# Tuning an antibody Fv against a bacterial virulence factor domain-containing protein

The target is a bacterial virulence factor domain-containing protein, possibly a single domain of it: MATYQILYWGHLPMRVRATDINGQKYAELSPRFMEAMNRASKLHGMDGTVMFRWGPPQEREGTAEEVLAQVIKELDEKFPDEIPLTPPEE

The starting antibody Fv, numbered sequentially along each chain, is: VH: QVQLVQSGAEVKKPGASVKLSCKASGYTFKGQVIHWVRQAPGQSLEWLGWIHLKYPWYQYSQKFQDRVTITRDTSARTSYMELSSLRSGDTAVYFCARPPPSKKDHGFAYWGKGTLVTVSS VL: DIQMTQSPDSLAVSLGERATINCKSSQSLYEDLFNKNLLAWYQQKPGQPPKVLIYWADNRESGVPDRFSASGSGTDFTLTISSLQAADVAVYYCHQNGLTEWTFGQGTKVEIK

In silico complex, binder last:
């Protein structure tokens, strides 16, 4: 059982952290997410580091390392290769 | 040309709440984030939080998260900051500020003139 | 939870001479997402809001005179005024603008000797 959180910039996942009994680990999303953040910031005038926020804690079966790998894969698959520069409509 | 226009000074008693406003205006306006920062007399600056004026994104300072509420009116391009359970230590000038509309300019380039809040019995 | 400590708390410098202000953070301010140190410097004059001088540790904001320069990385940062002018009398703050929490140093008051 591990607790994990997703670091967002606006609508874009950038980093995941997961914590289990052995400590906390981090993983980055693929570089295309940072590239999208850079373009979105320039295009829309969205603010740089100020846009980061941790999402709510979530729990999942597995070690921190296993949960990181699962969550990174799921987030990567959720987004198309060319990431939308505007937030999805609700 | 970007301006952050803040509401007027407030005098409050301990235990009350205060709600301040900050309106963003300018000829060409990009960037939708407003920060709230305060400064007690003779002291340093303290960050309270930020809010996005369009999207439901915000962040509160860990120190103030139990007492601060930051809201917005998107059509008015206005942020509001409410601080509850006021005490004498909350006497300060409350600023709104924002970075420029580029991610590479991460300092707060635009500041309001500040709103003095005085908490006294 | 990053603490920012400035030194000195105040300094007096003769006109035309160099003023040096140091800032130390309790944790590294280098962020690999940006390949930058997330540190800014502000000038505040009495009765005014702060004015940004430097962002990303060493980048001068547009309109800031070139007598202002800054350097540093990781946990140790410096602001330098190469030739102090009367208009430079102010309180100077360093500010870590990290990803999810923002803190200021306690300030350094600069006066003319």
């Amino acid at each position: 059982m591990a607790t994990y959180q997703i670091l967002y910039w606006g609508h874009l996942p950038m980093r995941v952290r997961a914590t289990d009994i052995n400590g906390q680990k981090y993983a980055e999303l693929s570089p295309r997410f940072m590239e999208a953040m850079n373009r979105a910031s320039k295009l829309h005038g969205m603010d740089g580091t100020v846009m980061f926020r941790w999402g709510p804690p979530q729990e999942r079966e597995g070690t921190a390392e296993e949960v990181l790998a699962q969550v990174i894969k799921e987030l990567d698959e959720k987004f198309p290769d060319e990431i939308p520069l505007t937030p999805p409509e609700e | 040309q970007v301006q952050l226009v803040q509401s007027g000074a407030e005098v409050k008693k301990p235990g009350a709440s205060v709600k301040l406003s900050c309106k963003a205006s300018g000829y060409t306006f990009k960037g939708q984030v407003i920060h709230w920062v305060r400064q007690a007399p003779g002291q340093s600056l303290e960050w309270l939080g930020w809010i996005h004026l369009k999207y439901p994104w915000y962040q509160y300072s860990q120190k103030f998260q139990d007492r601060v509420t930051i809201t917005r009116d998107t059509s008015a391009r206005t942020s509001y900051m409410e601080l509850s359970s006021l005490r004498s230590g909350d006497t300060a000038v409350y600023f709104c500020a924002r970075p420029p509309p580029s991610k590479k300019d991460h300092g707060f380039a635009y500041w309001g003139k500040g709103t003095l809040v005085t908490v006294s019995s | 939870d990053i603490q920012m400590t400035q030194s000195p708390d105040s300094l007096a410098v003769s006109l035309g001479e160099r003023a040096t202000i140091n800032c130390k953070s309790s944790q590294s301010l280098y962020e690999d997402l940006f390949n930058k140190n997330l540190l800014a410097w502000y000038q505040q004059k009495p009765g005014q809001p702060p004015k940004v001088l430097i962002y990303w540790a060493d980048n001068r904001e547009s309109g800031v005179p070139d007598r202002f320069s800054a350097s540093g990385s990781g946990t140790d940062f410096t602001l330098t005024i190469s030739s102090l002018q009367a208009a430079d009398v102010a309180v100077y703050y360093c500010h870590q603008n990290g990803l999810t929490e923002w803190t200021f140093g306690q300030g350094t008051k600069v006066e003319i000797k």

All structures and outcomes here are computed predictions, and none has been tested by experiment.

## 1. Heavy-chain H106->F

Heavy-chain H106->F is expected to reduce affinity. This CDR-H3 position makes no lasting contact with the target as either histidine or phenylalanine, so the more hydrophobic ring finds nothing to bury itself against.

The differences appear in CDR-L3, where light-chain N97 gains a hydrogen bond to target T49 but light-chain T100 comes away from target R53 and W54. The cost may therefore be indirect. The starting design remains the baseline.

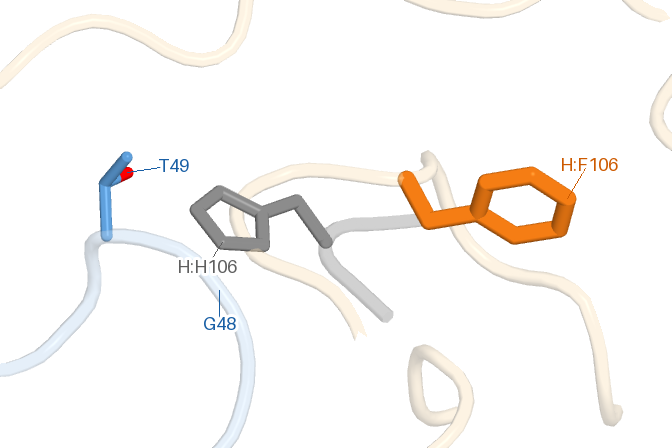
Heavy-chain H106->F near target G48 and T49, with the old side chain in gray, the new one in orange and target residues in blue. Only one of the repeated predictions is pictured each time, with dashes for its possible hydrogen bonds; the text goes by what most predictions agree on, which may be fewer bonds.

## 2. Heavy-chain G107->P + light-chain L33->W

The mutant carrying heavy-chain G107->P + light-chain L33->W is inferior by the score. In CDR-L1, leucine at position 33 reaches only target F52, while tryptophan also spreads over M14, R15, E28 and M34. Position 107, in CDR-H3, has no persistent contact before or after, though proline restricts a backbone much more than glycine.

The antibody also changes its seating. Heavy-chain W50 leaves target V50 and M51 for R53, heavy-chain H35 loses V50, and heavy-chain Y55 hydrogen-bonds to target H44. These rearrangements may outweigh the tryptophan's wider reach, but the blame cannot be split between the substitutions. Neither is kept.

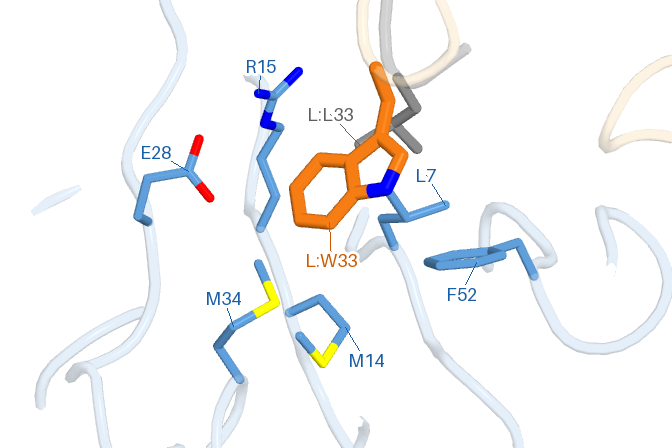
Light-chain L33->W among target L7, M14, R15, E28, M34 and F52, with the old binder overlaid on the new pose.

## 3. Heavy-chain D105->G

With heavy-chain D105->G, predicted affinity rises. The CDR-H3 aspartate has no stable partner on the target, and the glycine just grazes target D47 and T49. Heavy-chain W50 picks up target R53, while heavy-chain V33, H35 and W50 all stop resting against target V50.

That exchange is no obvious gain in itself. Plausibly, removing a carboxylate near the acidic target D47 eases repulsion, or glycine lets the loop settle more comfortably. This mutant becomes the baseline.

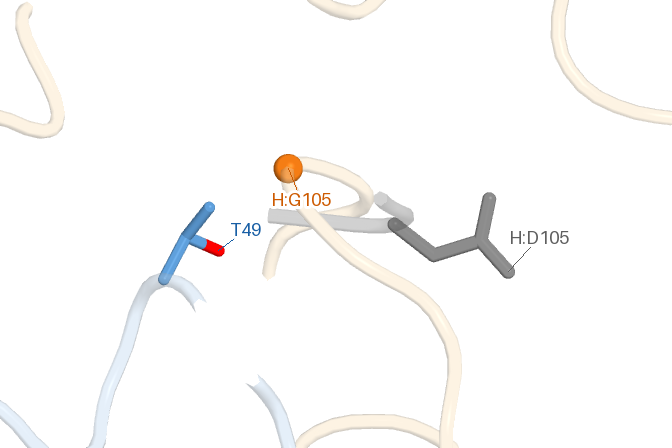
Heavy-chain D105->G beside target T49, with the old binder overlaid on the new pose.

## 4. Heavy-chain S102->G

Heavy-chain S102->G leaves predicted affinity essentially unchanged. The CDR-H3 serine only brushes target D47, and glycine is similarly marginal against G45, M46 and D47. Heavy-chain W50 adds a contact with target F52, to no clear benefit. The serine hydroxyl seems to contribute little, and the baseline stays as it is.

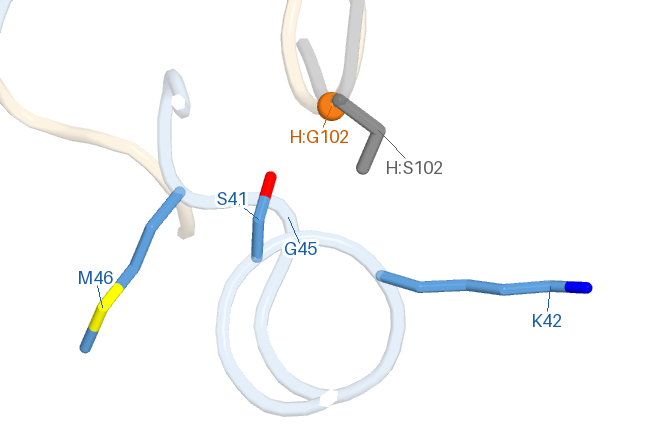
Heavy-chain S102->G near target S41, K42, G45 and M46.

## 5. Heavy-chain G31->N + light-chain L33->W

Combining heavy-chain G31->N + light-chain L33->W is expected to reduce affinity sharply. In the baseline, the CDR-H1 glycine forms a backbone-to-backbone hydrogen bond with target G45. Asparagine loses that bond and only skims G45 and D47, perhaps because a side chain hinders such a close approach. The tryptophan extends beyond target F52 to L7, M14, R15 and M34.

The binding position moves as well. Heavy-chain W50 and W57 both lose target R53, heavy-chain V33 trades target M51 for V50, and heavy-chain Y55 again bonds to target H44. Either substitution could be responsible, and the pair is dropped.

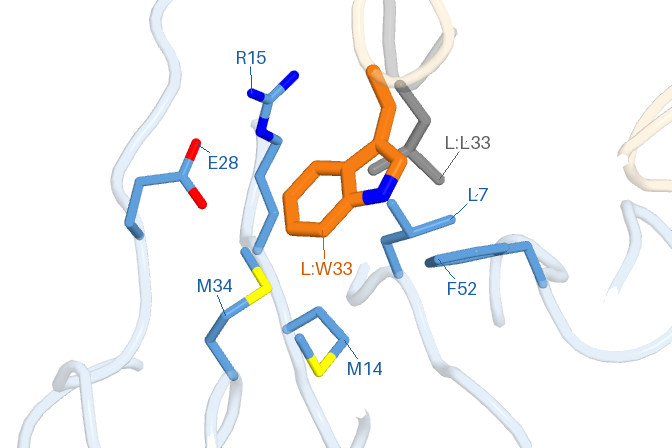
Light-chain L33->W with target L7, M14, R15, E28, M34 and F52, the old binder superimposed on the new pose.

## 6. Light-chain L33->W

On its own, light-chain L33->W makes predicted affinity fall steeply. Locally the indole looks well placed, covering target L7, M14, R15, E28, M34 and F52, where leucine meets only F52. A broad aromatic ring suits such a patch of hydrophobic groups and long charged side chains.

Other contacts change around it, however. The salt bridge to target R15 passes from light-chain E31 to D32, heavy-chain W57 loses target R53, and heavy-chain V33 swaps target M51 for V50. In this background, the bulky ring apparently fits at the expense of the rest of the interface. It could also account for the previous mutant's drop without any help from the asparagine. The baseline keeps its leucine.

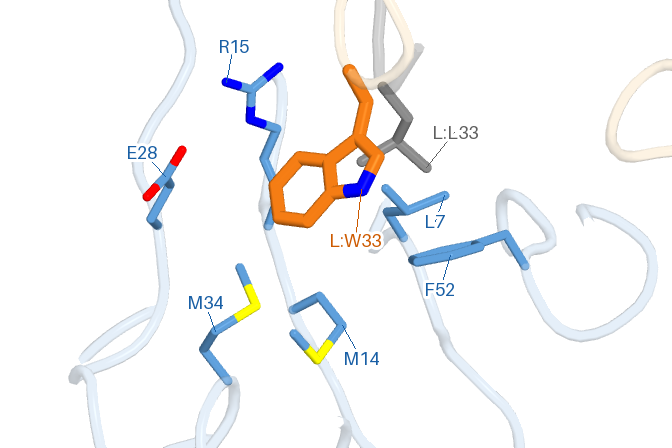
Light-chain L33->W against target L7, M14, R15, E28, M34 and F52, with the old binder aligned to the new pose.

## 7. Light-chain L99->F

Light-chain L99->F is far inferior by the score. The CDR-L3 leucine lies against target F52, and phenylalanine keeps that contact while reaching L7 too. But neighboring light-chain T100 loses target F52 and R53, and heavy-chain W50 also loses R53.

The rigid ring probably crowds the binder away from this target strand, a poor trade for touching L7. Leucine stays.

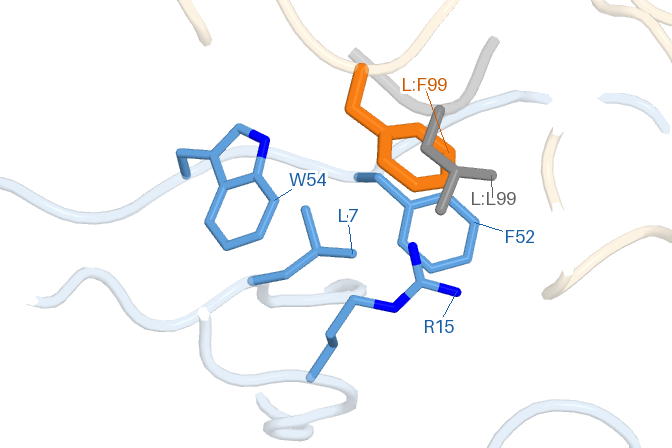
Light-chain L99->F near target L7, R15, F52 and W54.

## 8. Light-chain L33->W + G98->L

Together, light-chain L33->W + G98->L are expected to enhance affinity. The tryptophan covers the same patch as it does alone: target L7, M14, R15, E28, M34 and F52. In CDR-L3, G98 lightly touches target T49, while its leucine replacement has no consistent target contact. Elsewhere, heavy-chain H106 now rests against target D47 and hydrogen-bonds to it, and light-chain F34 gains target G48.

The contrast with mutant 6 is instructive. On the same baseline, adding L98 turns a large predicted loss into a gain, and this time light-chain E31 and heavy-chain W57 keep their partners. Leucine may support the loops from within the antibody so that the tryptophan fits without disruption. G98->L is not tested alone, so its independent value is unknown. Both substitutions join heavy-chain D105->G in the new baseline.

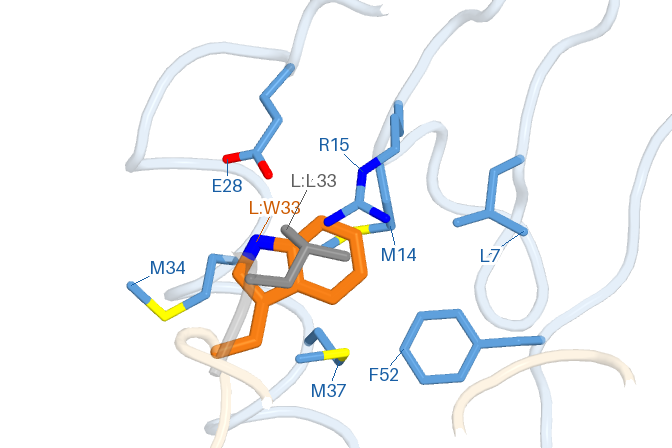
Light-chain L33->W among target L7, M14, R15, E28, M34, M37 and F52.

## 9. Heavy-chain K103->P

By the score, heavy-chain K103->P is about level with the baseline. Neither residue holds a contact with the target. This spot in CDR-H3 seems to tolerate both the loss of a positive charge and a stiffer backbone, but the substitution offers no advantage and is not carried forward.

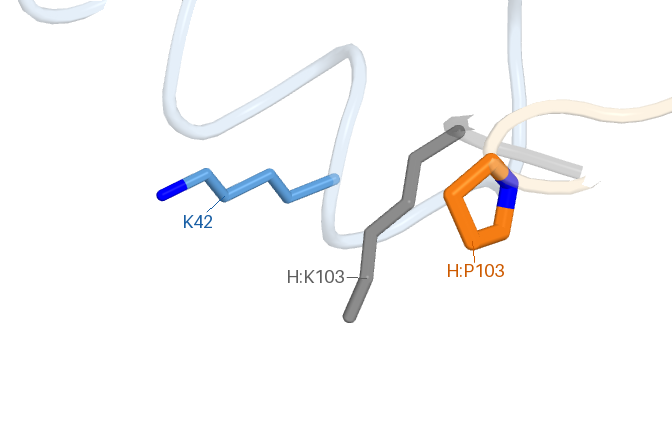
Heavy-chain K103->P near target K42.

## 10. Heavy-chain G31->F + light-chain W102->Q

Predicted affinity falls a long way with heavy-chain G31->F + light-chain W102->Q. Phenylalanine in CDR-H1 leans on target H44 and M46, where glycine only grazes M46. In CDR-L3, tryptophan provides hydrophobic cover for target V50, which the smaller, polar glutamine does not supply.

The antibody repositions, with heavy-chain Y55 engaging target H44 and M46 and heavy-chain P56 reaching target E90. Meanwhile heavy-chain W57 and Q59 lose target R53, and Q59 loses its hydrogen bond to the backbone of target W54. Added bulk at one site and lost cover at the other could both contribute. Neither substitution is retained.

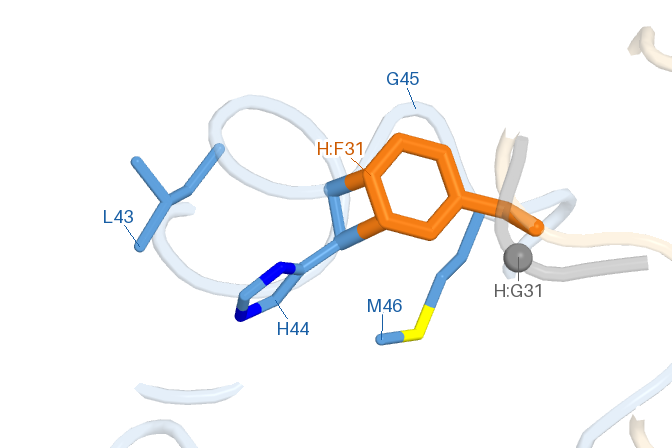
Heavy-chain G31->F beside target L43, H44, G45 and M46, with the old binder overlaid on the new pose.

## 11. Heavy-chain W50->R

Heavy-chain W50->R is expected to reduce affinity greatly. This CDR-H2 tryptophan lies against target M51 and R53 and hydrogen-bonds to the backbone of F52. Arginine keeps that bond, adds another to the backbone of V50 and touches V50 itself, but gives up M51 and R53. Heavy-chain H106 also loses its hold on target D47, and light-chain F34 loses target M37.

New hydrogen bonds elsewhere, from heavy-chain K104 to target N38 and light-chain W33 to target E28, do not compensate. The site seems to need the flat indole surface, and a positive charge near target R53 may be a further liability. The baseline is unchanged.

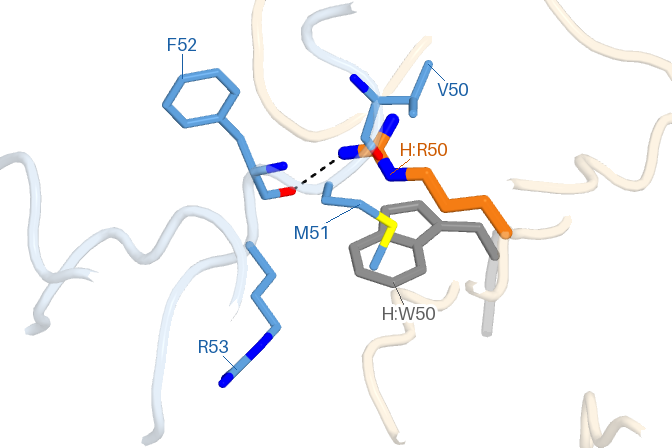
Heavy-chain W50->R alongside target V50, M51, F52 and R53.

## 12. Heavy-chain W57->Y

The heavy-chain W57->Y mutant is much inferior by the score. This CDR-H2 tryptophan spans target G10, H11, M51, R53 and P87, tying together distant stretches of sequence. Tyrosine keeps M51 and P87 but exchanges the others for H44 and M46.

The whole Fv resettles, bringing heavy-chain H52 and Y55 to target H44. Heavy-chain W50, Q59 and H106 lose their respective links to target R53, W54 and D47. Aromatic character alone appears insufficient, as a single ring may be too small to bridge this site. Tryptophan is retained.

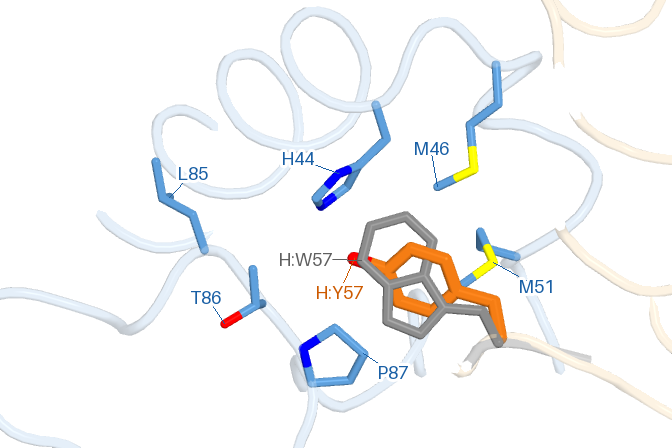
Heavy-chain W57->Y with target H44, M46, M51, L85, T86 and P87, the old binder superimposed on the new pose.

## 13. Heavy-chain W57->H

For heavy-chain W57->H, predicted affinity falls drastically. The mutant cannot be placed reliably on the target, so its contacts are unknown. Histidine offers a ring and a nitrogen that can donate a hydrogen bond, but it is smaller and more polar than tryptophan. It probably cannot cover the surface between target H11, M51 and P87, and it is not adopted.

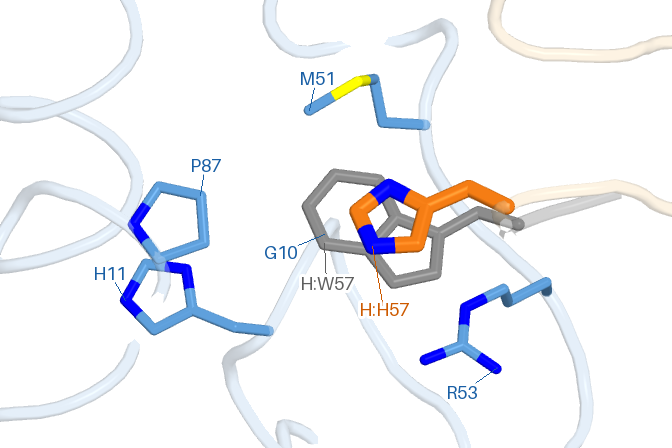
Heavy-chain W57->H, overlaid on the earlier design's pose, with target G10, H11, M51, R53 and P87.

## 14. Light-chain E31->Q + W33->E

Light-chain E31->Q + W33->E is expected to reduce affinity severely, and the predicted complex is too uncertain to read. In the baseline, E31 forms a salt bridge with target R15, which neutral glutamine cannot reproduce. Glutamate at position 33 replaces the ring covering target L7, M14, M34 and F52 with a negative charge, potentially close to target E28.

Both changes look chemically unfavorable, although their separate costs are unknown. Moving the acid along CDR-L1 does not appear to replace the original arrangement, and the baseline stands.

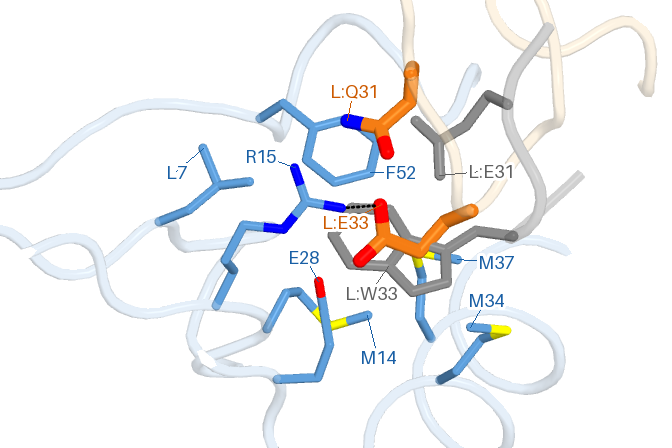
Light-chain E31->Q + W33->E near target L7, M14, R15, E28, M34, M37 and F52.

## 15. Heavy-chain W57->V

Heavy-chain W57->V comes out far inferior by the score, with no dependable binding arrangement. Valine is hydrophobic but short and branched, with little of the reach that lets tryptophan meet target G10, H11, M51, R53 and P87 together. Along with the tyrosine and histidine results, this suggests that the site selects for size and shape. The substitution is discarded.

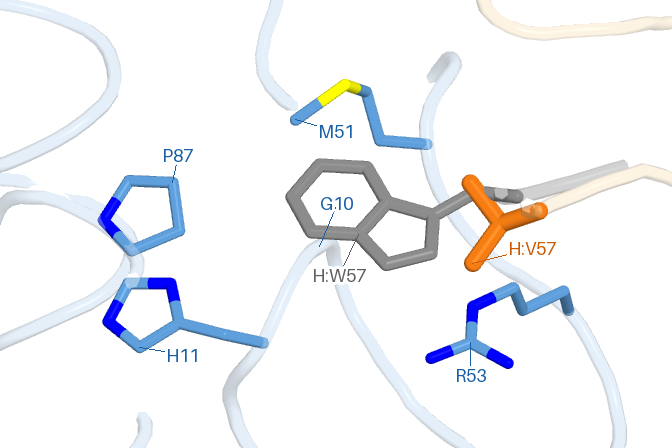
Heavy-chain W57->V, superimposed on the earlier design's pose, among target G10, H11, M51, R53 and P87.

## 16. Heavy-chain W57->Q + P99->R

A large fall in predicted affinity follows heavy-chain W57->Q + P99->R. The modelled placement is again too doubtful to assign contacts. Glutamine removes the broad ring at position 57, while arginine replaces a compact CDR-H3 proline that nestles against target D47 and V50.

Arginine could in principle pair with D47, but there is no sign of a rescue. Since the other replacements of W57 are so costly alone, this mutant says little about position 99. Neither change is kept.

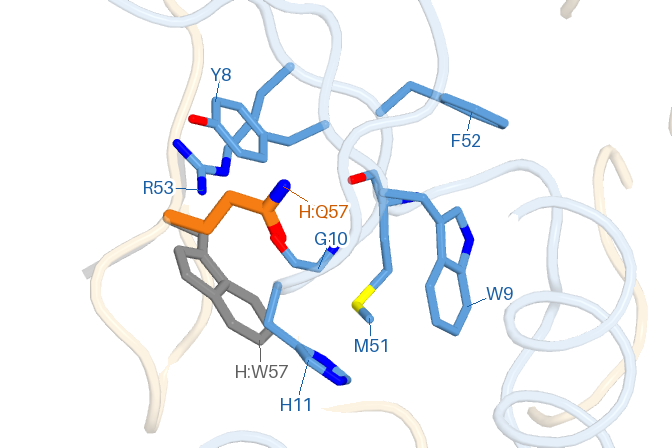
Heavy-chain W57->Q, overlaid on the earlier design's pose, near target Y8, W9, G10, H11, M51, F52 and R53.

## 17. Heavy-chain W50->A

Heavy-chain W50->A is expected to reduce affinity heavily, and no trustworthy docking emerges. A methyl group can supply neither the indole's cover for target M51 and R53 nor its side-chain hydrogen bonding. Arginine preserves the bond to the backbone of target F52 and still fares badly, so both results point to the ring's surface as important. W50 stays in the baseline.

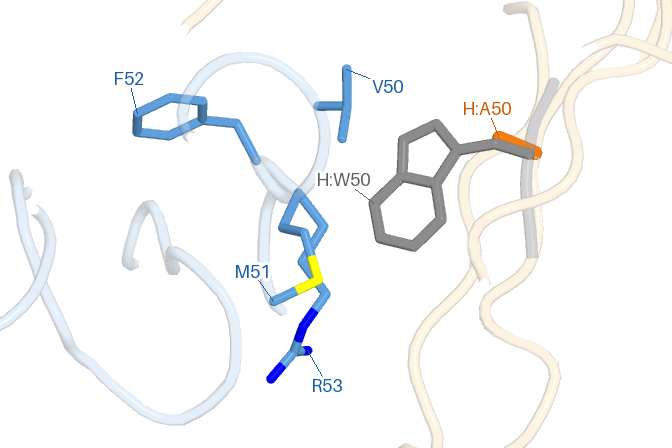
Heavy-chain W50->A, aligned to the earlier design's pose, beside target V50, M51, F52 and R53.

## 18. Heavy-chain P101->I

Predicted affinity holds roughly steady with heavy-chain P101->I. Proline and isoleucine both make only glancing contact with target G45. Like positions 102 and 103, this part of CDR-H3 seems to lie at the rim, where a different side chain matters little. The baseline keeps its proline.

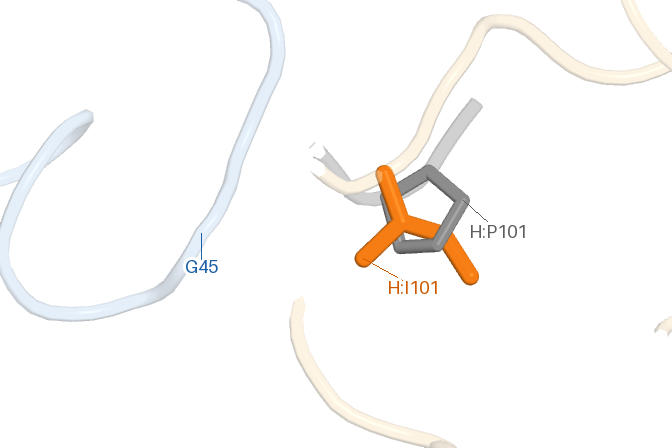
Heavy-chain P101->I next to target G45.

## The final design

The best design is mutant 8, which carries heavy-chain D105->G and light-chain L33->W + G98->L. It is far superior to the start by the score, though its predicted interface is only moderately confident.

Its sequence is: VH: QVQLVQSGAEVKKPGASVKLSCKASGYTFKGQVIHWVRQAPGQSLEWLGWIHLKYPWYQYSQKFQDRVTITRDTSARTSYMELSSLRSGDTAVYFCARPPPSKKGHGFAYWGKGTLVTVSS VL: DIQMTQSPDSLAVSLGERATINCKSSQSLYEDWFNKNLLAWYQQKPGQPPKVLIYWADNRESGVPDRFSASGSGTDFTLTISSLQAADVAVYYCHQNLLTEWTFGQGTKVEIK

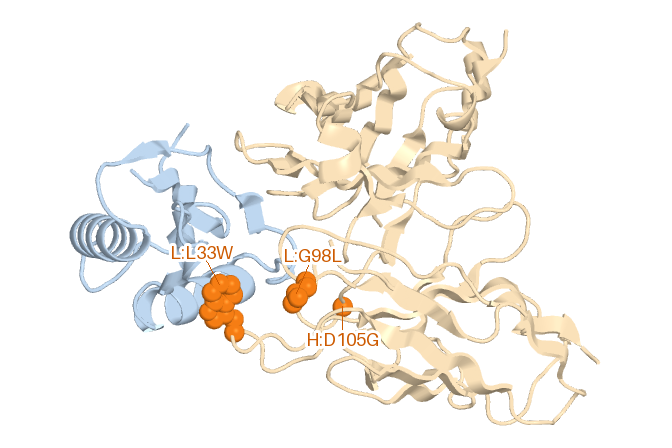
The whole final complex, with the target in pale blue, the binder in pale orange and side chains that differ from the start as orange spheres.

## What this target wants from a binder

The predictions favor a binder built around target V50 to W54, with tryptophans at heavy-chain positions 50 and 57. The first covers target M51 and R53 and bonds to the backbone of F52, while the second bridges G10, H11, M51, R53 and P87. Every replacement tried at either position sharply lowers predicted affinity. Heavy-chain Q59 and light-chain T100 add hydrogen bonds at target W54, and heavy-chain P99 and light-chain W102 shelter target V50.

Around target F52, the favored light-chain arrangement has leucine at 99, phenylalanine at 34 and an acid at 31 to meet target R15. Tryptophan at light-chain 33 fills the patch by target L7, M14 and M34, but is favored only alongside light-chain L98. Near target D47, the predictions prefer glycine to aspartate at heavy-chain 105, with histidine at 106 available to hydrogen-bond. Heavy-chain positions 101 to 103 are indifferent to the changes tried.

The predictions argue against shrinking the CDR-H2 tryptophans, putting phenylalanine at light-chain 99, or removing the CDR-L1 salt bridge and tryptophan together. They also caution against trading contacts at target R53 and W54 for new ones elsewhere, such as target H44. A side chain that touches more of this target seems to help only when the rest of the interface stays in place.